# Substitutions in a minibinder against a nuclear transport factor 2 family protein

The target is a nuclear transport factor 2 family protein from Streptomyces inhibens.

Target sequence: MAVDIDQFVDRYIAVWNEPDPVARRRRIAEVWAADAVELTPEARYQGLEALEERVTSAHNQLVRDGGHLFRSAGDATAHHGAVSFTTHMIPAAGGAIAWTGRTFATLDEDRRIRYEYQFTVDLTKAPA

Starting binder sequence: SAELRARIARVERAIEMAEAMEEAVRNNPEMSEEDKESMIGLIRDYIRQLRELKRALEEMLAQ

Predicted complex (target, then binder):
């Protein structure tokens, strides 16, 4: 049983929120295997260099310049060597969820991501 | 209500996207069969969860 699944998700999400480029690179290597692949409907990213470029671009656009933060929805599940979880993007100043994504990932022996699929899910509910 | 109908439509789209993801995983030549099985299991569990949500929303709409 993955006792620390919530901690894994927190480490994953912390990568996207990390403002220091040196720390961000270190966090990426702690979360993804060196030859990890992330697949989205739009693109395929293989290896830590490609992932760093992807994460940095998203961080700069959405967090640094866009005033958002990524947060766990608290719904992580695990099945043997795979995990799945929901991430929300919210305004740092508060307000309605601006984006929701669902991630499915397999982990290697060191509990780093080997394969990751992620897609946007438009399930967010506006506040009453 | 229009709000409930909109939420149902969004859940239906999420189900369609998850089903497409399952197919993409099945067809991924770079993944081992063990990794595919583990990930597809989670995708199917997620789809089941979405279908339960859809059913609950439809029930609310019928009231």
């Amino acid at each position: 049983m993955a006792v620390d699944i919530d901690q894994f998700v927190d480490r994953y999400i912390a990568v996207w929120n990390e403002p220091d480029p040196v720390a961000r690179r270190r966090r990426i290597a702690e979360v993804w295997a060196a030859d990890a692949v992330e697949l989205t409907p739009e693109a395929r990213y293989q290896g830590l260099e490609a992932l760093e470029e992807r994460v940095t671009s998203a961080h700069n656009q959405l967090v640094r310049d866009g005033g958002h933060l990524f947060r766990s929805a608290g719904d992580a599940t695990a099945h043997h060597g795979a995990v799945s979880f929901t991430t929300h993007m919210i305004p740092a100043a508060g307000g309605a969820i601006a984006w929701t994504g669902r991630t499915f990932a397999t982990l290697d022996e060191d509990r780093r991501i080997r394969y990751e699929y992620q897609f946007t899910v438009d399930l967010t509910k506006a506040p009453a | 209500s229009a709000e409930l109908r909109a939420r149902i439509a969004r859940v239906e789209r999420a189900i369609e996207m998850a089903e497409a993801m399952e197919e993409a995983v099945r067809n991924n030549p770079e993944m081992s069969e063990e990794d595919k099985e583990s990930m597809i299991g989670l995708i199917r569990d997620y789809i089941r969860q979405l279908r339960e949500l859809k059913r609950a929303l439809e029930e609310m709409l019928a009231q």

All structures here are computed, and every effect on binding is a prediction that has not been tested by experiment.

1. What does N28I do in the loop between the binder's two helices? The design ranks lower than the starting one, which stays. The binder's Asn28 hydrogen bonds to the target's Tyr117. Isoleucine cannot make that bond and lies against the target's Leu39 and Tyr115 instead, while the binder's Val25 and Met39 also lose touch with Tyr117. The polar link may help seat this part of the binder.

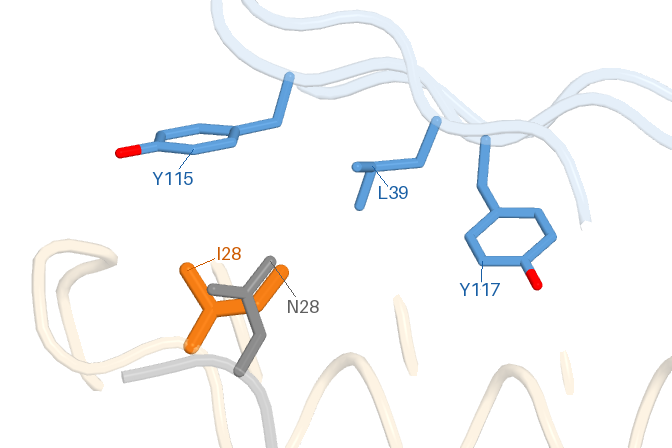
N28I beside the target's Leu39, Tyr115 and Tyr117, with the old side chain in gray, the new one in orange and target residues in blue. These views use one predicted model apiece and draw its polar contacts as dashes; some don't hold up in repeat predictions, and the text doesn't count them.

2. How does the binder fare with A18D in the first helix, M31L in the loop and Y46H in the second helix? It scores far below the starting design, and all three are dropped. No reliable bound arrangement emerges, so the new contacts are unknown. Originally, Ala18 grazes the target's Phe119, Met31 rests on its Tyr115, and Tyr46 meets its Arg102 and Phe104. A charge near Phe119 or a smaller, more polar ring near Phe104 could each be costly.

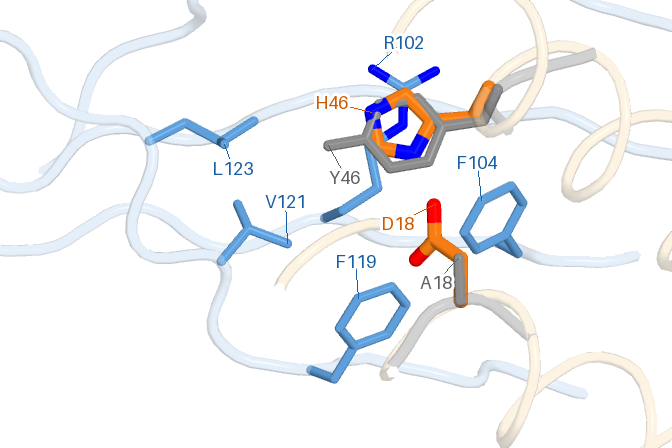
Y46H and A18D laid onto the earlier design's pose, with the target's Arg102, Phe104 and Phe119.

3. What follows from pairing V11Q in the first helix with E30R in the loop? The predicted effect is strongly negative, and the starting design remains. Gln11 gives up valine's nonpolar contact with the target's Leu123. Arg30 keeps a backbone hydrogen bond to the target's Tyr115, but where glutamate forms a salt bridge with the target's Arg44, two positive charges now sit close together. Both changes plausibly contribute.

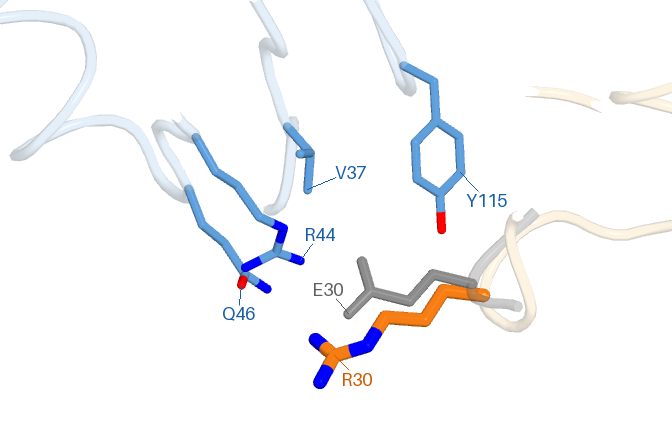
E30R with the target's Arg44 and Tyr115.

4. What is the effect of S38T in the second helix? It is computed to be highly unfavorable and is not kept. The binder's Ser38 only brushes the target's His79, His80 and Ala82. Threonine presses against Ala82, and the binder's Leu42 loses the target's Thr77. The branched side chain may crowd the site or suit the helix less well, though these small contact changes do not explain so large a drop.

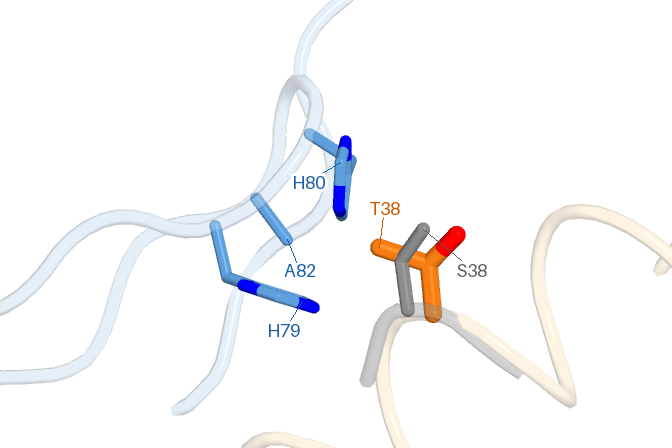
S38T with the target's His79, His80 and Ala82.

5. Where do A14V and M17K, both in the first helix, leave the design? It ranks higher and becomes the best design so far. Val14 retains alanine's contact with the target's Leu123 and also reaches Val121. Lys17 lies along the target's Phe119, as methionine does, and adds a hydrogen bond to the backbone of Thr120. Lysine's carbon chain and charged tip can serve both roles. The binder's Glu30 also gains a hydrogen bond to the target's Tyr115. Neither substitution can be credited alone.

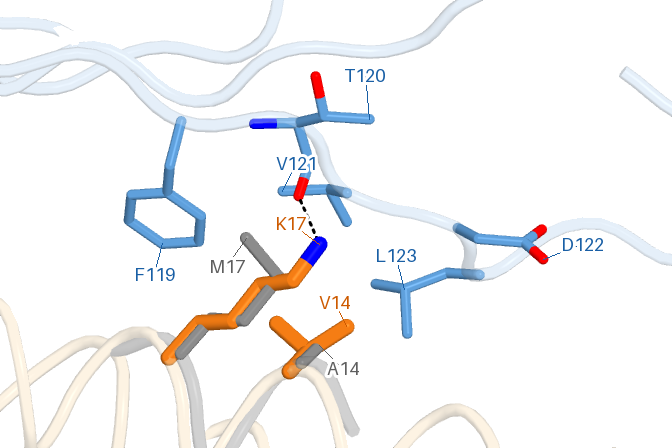
A14V and M17K with the target's Phe119, Thr120, Val121 and Leu123.

6. What happens when the first helix takes A18E and V25A? The design scores far below the best design so far, and both are discarded. Glu18 brings a negative charge against the target's nonpolar Phe119, while Ala25 hardly reaches the Tyr117 that valine covers. The binder's Val11 also loses the target's Leu123, and Glu30 loses its newly gained hydrogen bond. A poorly placed charge and thinner packing are both possible causes.

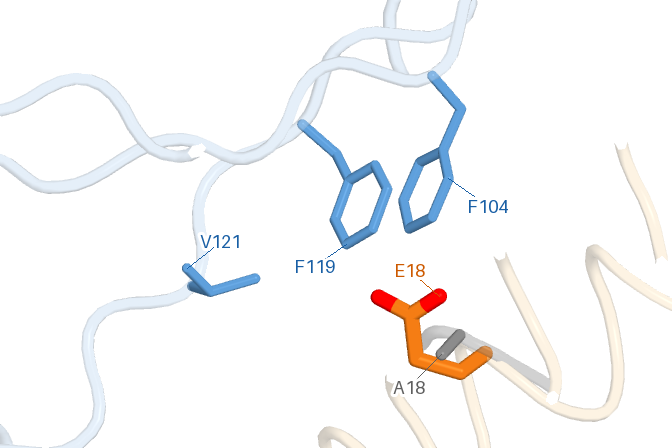
A18E with the target's Phe104, Phe119 and Val121.

7. How does G41Y in the second helix compare? Its predicted effect is positive, and it is carried forward. With no side chain, the binder's Gly41 makes only glancing contact with the target's His79, whereas tyrosine rests against it. The gain may come from that contact, from replacing a flexible glycine within a helix, or from both.

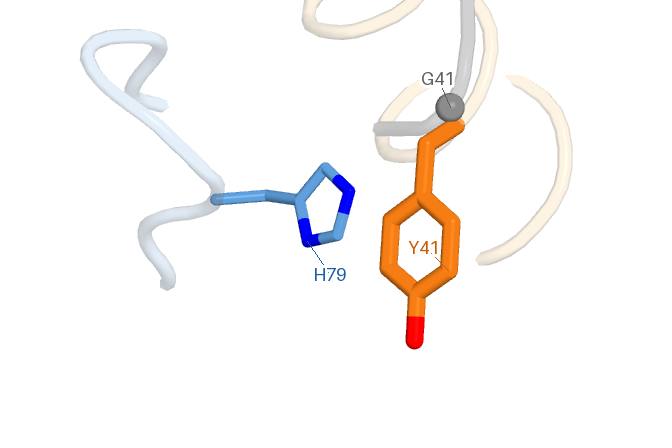
G41Y with the target's His79.

8. What comes of combining R10M and V25I in the first helix with N28K in the loop? The combination ranks lower and is set aside. Met10 keeps arginine's contact with the target's Asp122 and trades Lys125 for Leu123 and Ala126. Ile25 and Lys28 both touch the target's Tyr117, but the hydrogen bond from Asn28 is gone. The binder's Glu30 also loses its salt bridge to Arg44 and a hydrogen bond to Tyr115. As with N28I, weaker polar anchoring of the loop may be responsible.

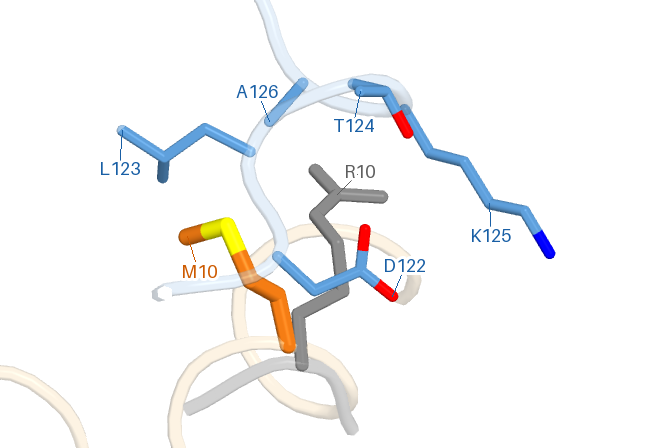
R10M with the target's Asp122, Leu123, Lys125 and Ala126.

9. How do R7M, E16R and M21T, all in the first helix, affect the design? Together they are computed to be favorable, and all three enter the best design so far. Met7 reaches the target's Lys125, where arginine has no lasting contact and would bring a like charge. Position 16 stays clear of the target before and after. The smaller Thr21 lets go of the target's Phe104 but holds Tyr117 and Phe119, and the binder's Tyr46 now reaches Phe119 too, perhaps because it has more room. The individual contributions are unresolved.

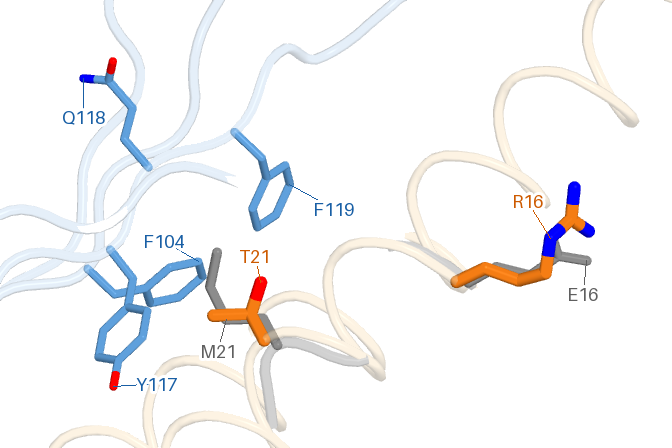
M21T and E16R with the target's Phe104, Tyr117 and Phe119.

10. What does R10F do in the first helix? The ranking is essentially unchanged, so arginine stays. In the best design so far, the binder's Arg10 hydrogen bonds to the target's Thr124. Phenylalanine exchanges that bond for contact with Val121 and Asp122 in the same target loop, which suggests that either kind of interaction can serve here.

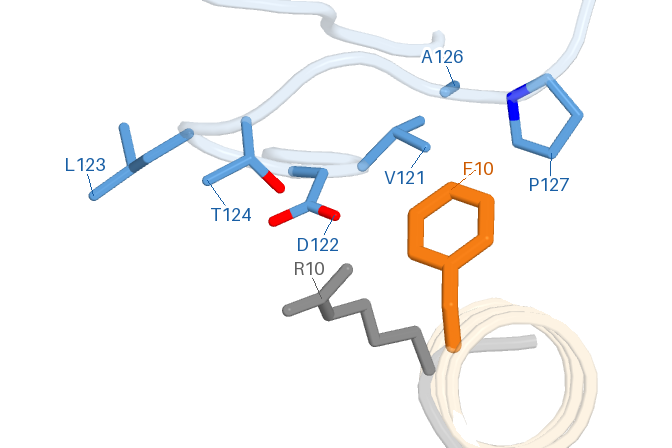
R10F with the target's Val121, Asp122 and Thr124.

11. What about V25L in the first helix together with M39S and Y46D in the second? This design ranks far lower and is dropped. Its placement on the target is too uncertain to assign contacts. Beforehand, Val25 meets the target's Tyr117, Met39 spans Phe104, Ala105, Thr106 and Tyr117, and Tyr46 touches Arg102, Phe104 and Phe119. Small, polar serine and aspartate probably cannot cover this largely aromatic surface, although no substitution is tested separately.

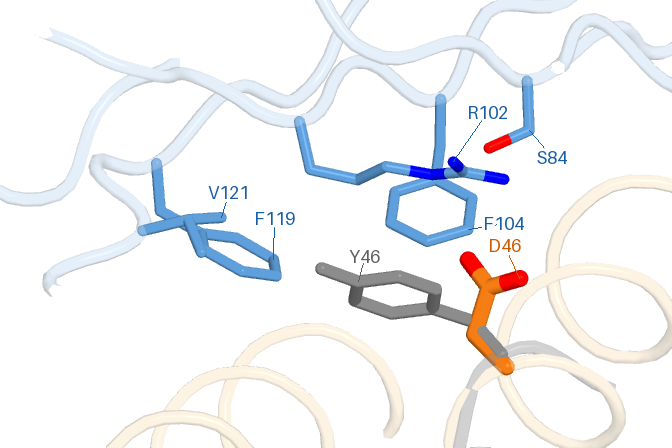
Y46D laid onto the earlier design's pose, with the target's Arg102, Phe104 and Phe119.

12. How does Y41A in the second helix score? It comes out about level with the best design so far, which keeps tyrosine. Alanine still touches the target's His79. Elsewhere, the binder's Glu3 meets the target's Pro127, and Arg10 forms a salt bridge with Asp122. The aromatic ring appears dispensable, so the earlier gain may reflect simply having a side chain in place of glycine.

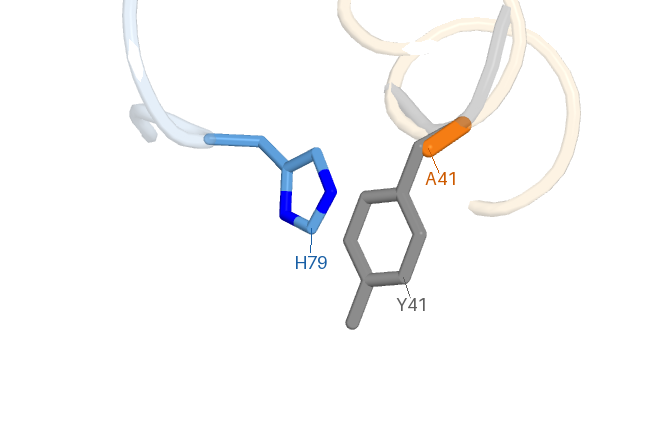
Y41A with the target's His79.

13. What results from A18L in the first helix with M31V in the loop? The predicted effect is large and negative, and neither is adopted. Val31 preserves methionine's contact with the target's Tyr115. Leu18 pushes in against the target's Phe104 and Phe119, while the binder's Lys17 and Tyr46 both lose Phe119, and Lys17 loses its hydrogen bond to Thr120. The larger side chain at position 18 may displace its neighbors.

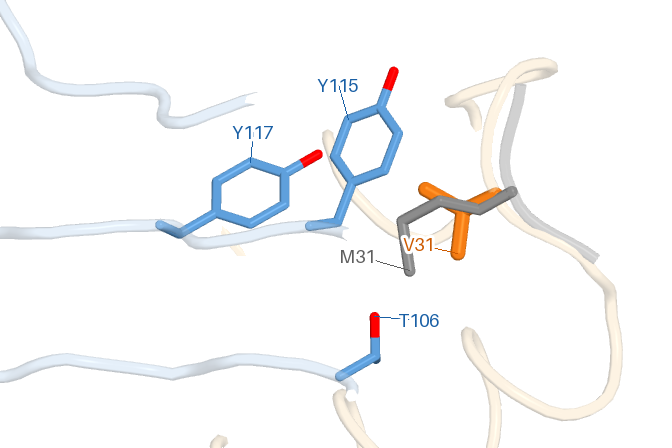
M31V with the target's Thr106, Tyr115 and Tyr117.

14. How does the design respond to L4Q in the first helix plus L42M and I43P in the second? It scores below the best design so far, which stands. Position 4 has no lasting target contact either way. Met42 keeps most of leucine's contacts but loses the target's Thr77, and Pro43 still touches Phe104. The binder's Thr21 shifts from Phe119 to Phe104, and Asp35 leaves Thr106. Proline lacks the backbone hydrogen a helix needs, so distortion is a plausible cause, though it is not isolated.

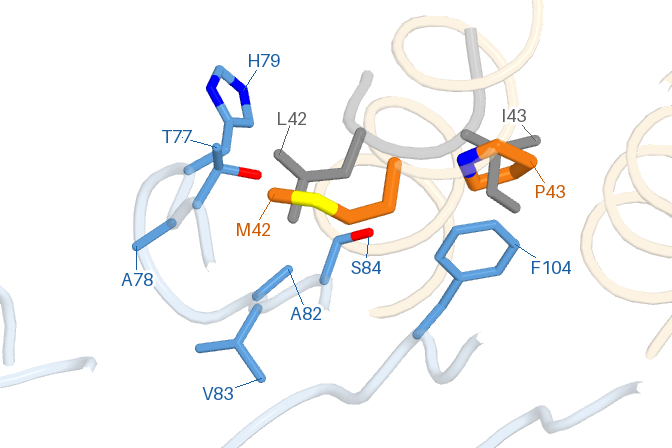
L42M and I43P with the target's Thr77, His79, Ala82 and Phe104.

15. What is the predicted effect of L4I, near the start of the first helix? It is about neutral, and leucine is retained. Neither side chain holds a contact with the target, so little is expected from exchanging two similar nonpolar residues. The neighboring Glu3 gains a contact with the target's Pro127, without evident benefit.

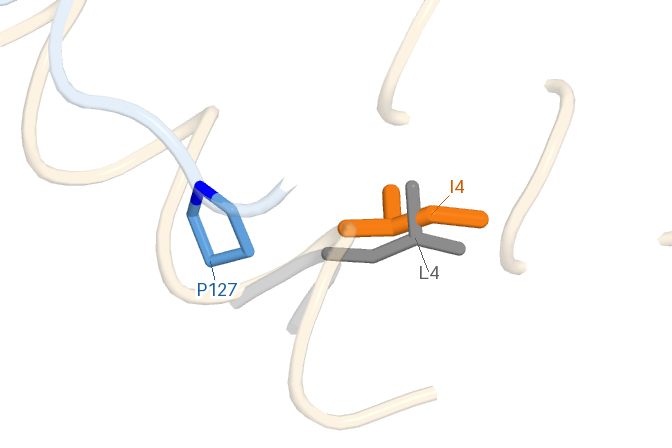
L4I with the target's Pro127.

16. How does M31V in the loop fare by itself? The design ranks about the same, and methionine stays. Both side chains lie against the target's Tyr115, so a shorter nonpolar residue seems sufficient. This points to A18L as the likely source of the large drop in design 13, alone or through its pairing with valine.

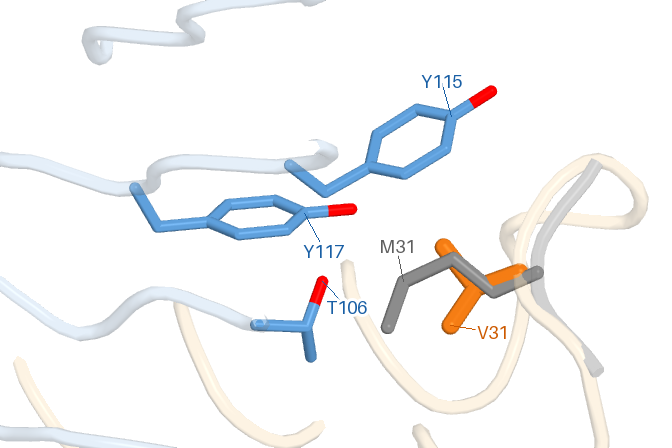
M31V with the target's Thr106, Tyr115 and Tyr117.

17. What do S38M and L42F do to the second helix's showing against the target? The pair is computed to be unfavorable and is left out. Met38 settles against the target's Gly81, one of several residues that serine only skims. Phe42 touches the same residues as leucine, including His79, Val83 and Phe104, so its bulk gains no new partner. The binder's Glu30 also shifts its hydrogen bonding with the target's Tyr115 to the backbone. Crowding is possible at either substituted position, and would fit the result for S38T.

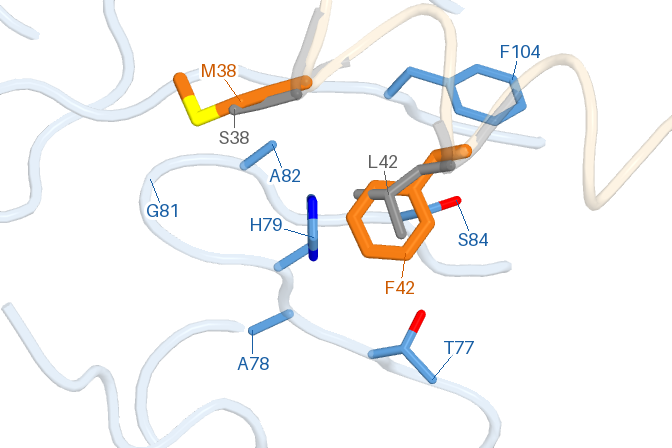
L42F and S38M with the target's His79, Gly81, Ala82 and Phe104.

18. What does Y41L do in the second helix? The predicted effect is negligible, and tyrosine remains. Leucine contacts the target's His79 just as tyrosine and alanine do. All three rank alike, suggesting that side-chain size matters little at this position.

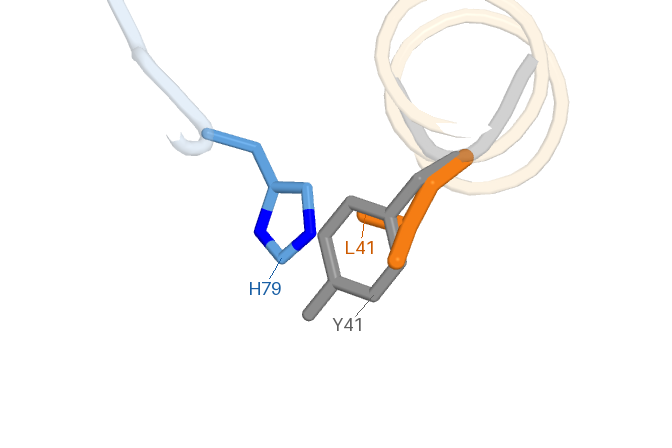
Y41L with the target's His79.

The best design overall is design 9, which carries R7M, A14V, E16R, M17K, M21T and G41Y. It ranks far higher than the starting design, and its interface is predicted with confidence.

Final binder sequence: SAELRAMIARVERVIRKAEATEEAVRNNPEMSEEDKESMIYLIRDYIRQLRELKRALEEMLAQ

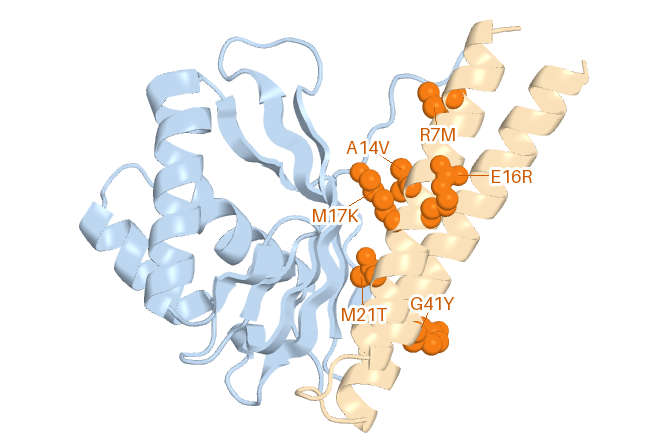
The whole final complex, with the target in pale blue, the binder in pale orange and the side chains that differ from the start as orange spheres.

The predictions favor a binder that covers the target's aromatic strand residues Phe104, Tyr117 and Phe119 with closely fitted, mostly nonpolar side chains. The binder's Met39, Ile43 and Tyr46 do this from the second helix, and Thr21 and Val25 from the first. Leu42 spans the target's Thr77 to Ala78, His79, Ala82 to Ser84 and Phe104. Val11 and Val14 supply compact nonpolar contacts to the target's Leu123, and Met7 reaches Lys125.

Polar partners are favored around this core: Lys17 for the backbone of the target's Thr120, Asn28 for Tyr117, and an acidic residue at position 30 for Arg44. Binder positions 10, 31 and 41 tolerate some variety, although position 41 appears to prefer a side chain over glycine.

The predictions argue against anything larger than alanine at position 18 or serine at position 38, and against losing the hydrogen bond at position 28. They also caution against a positive charge at position 30, smaller polar residues at positions 39 and 46, and proline within the second helix, though these three warnings rest on designs with several substitutions at once.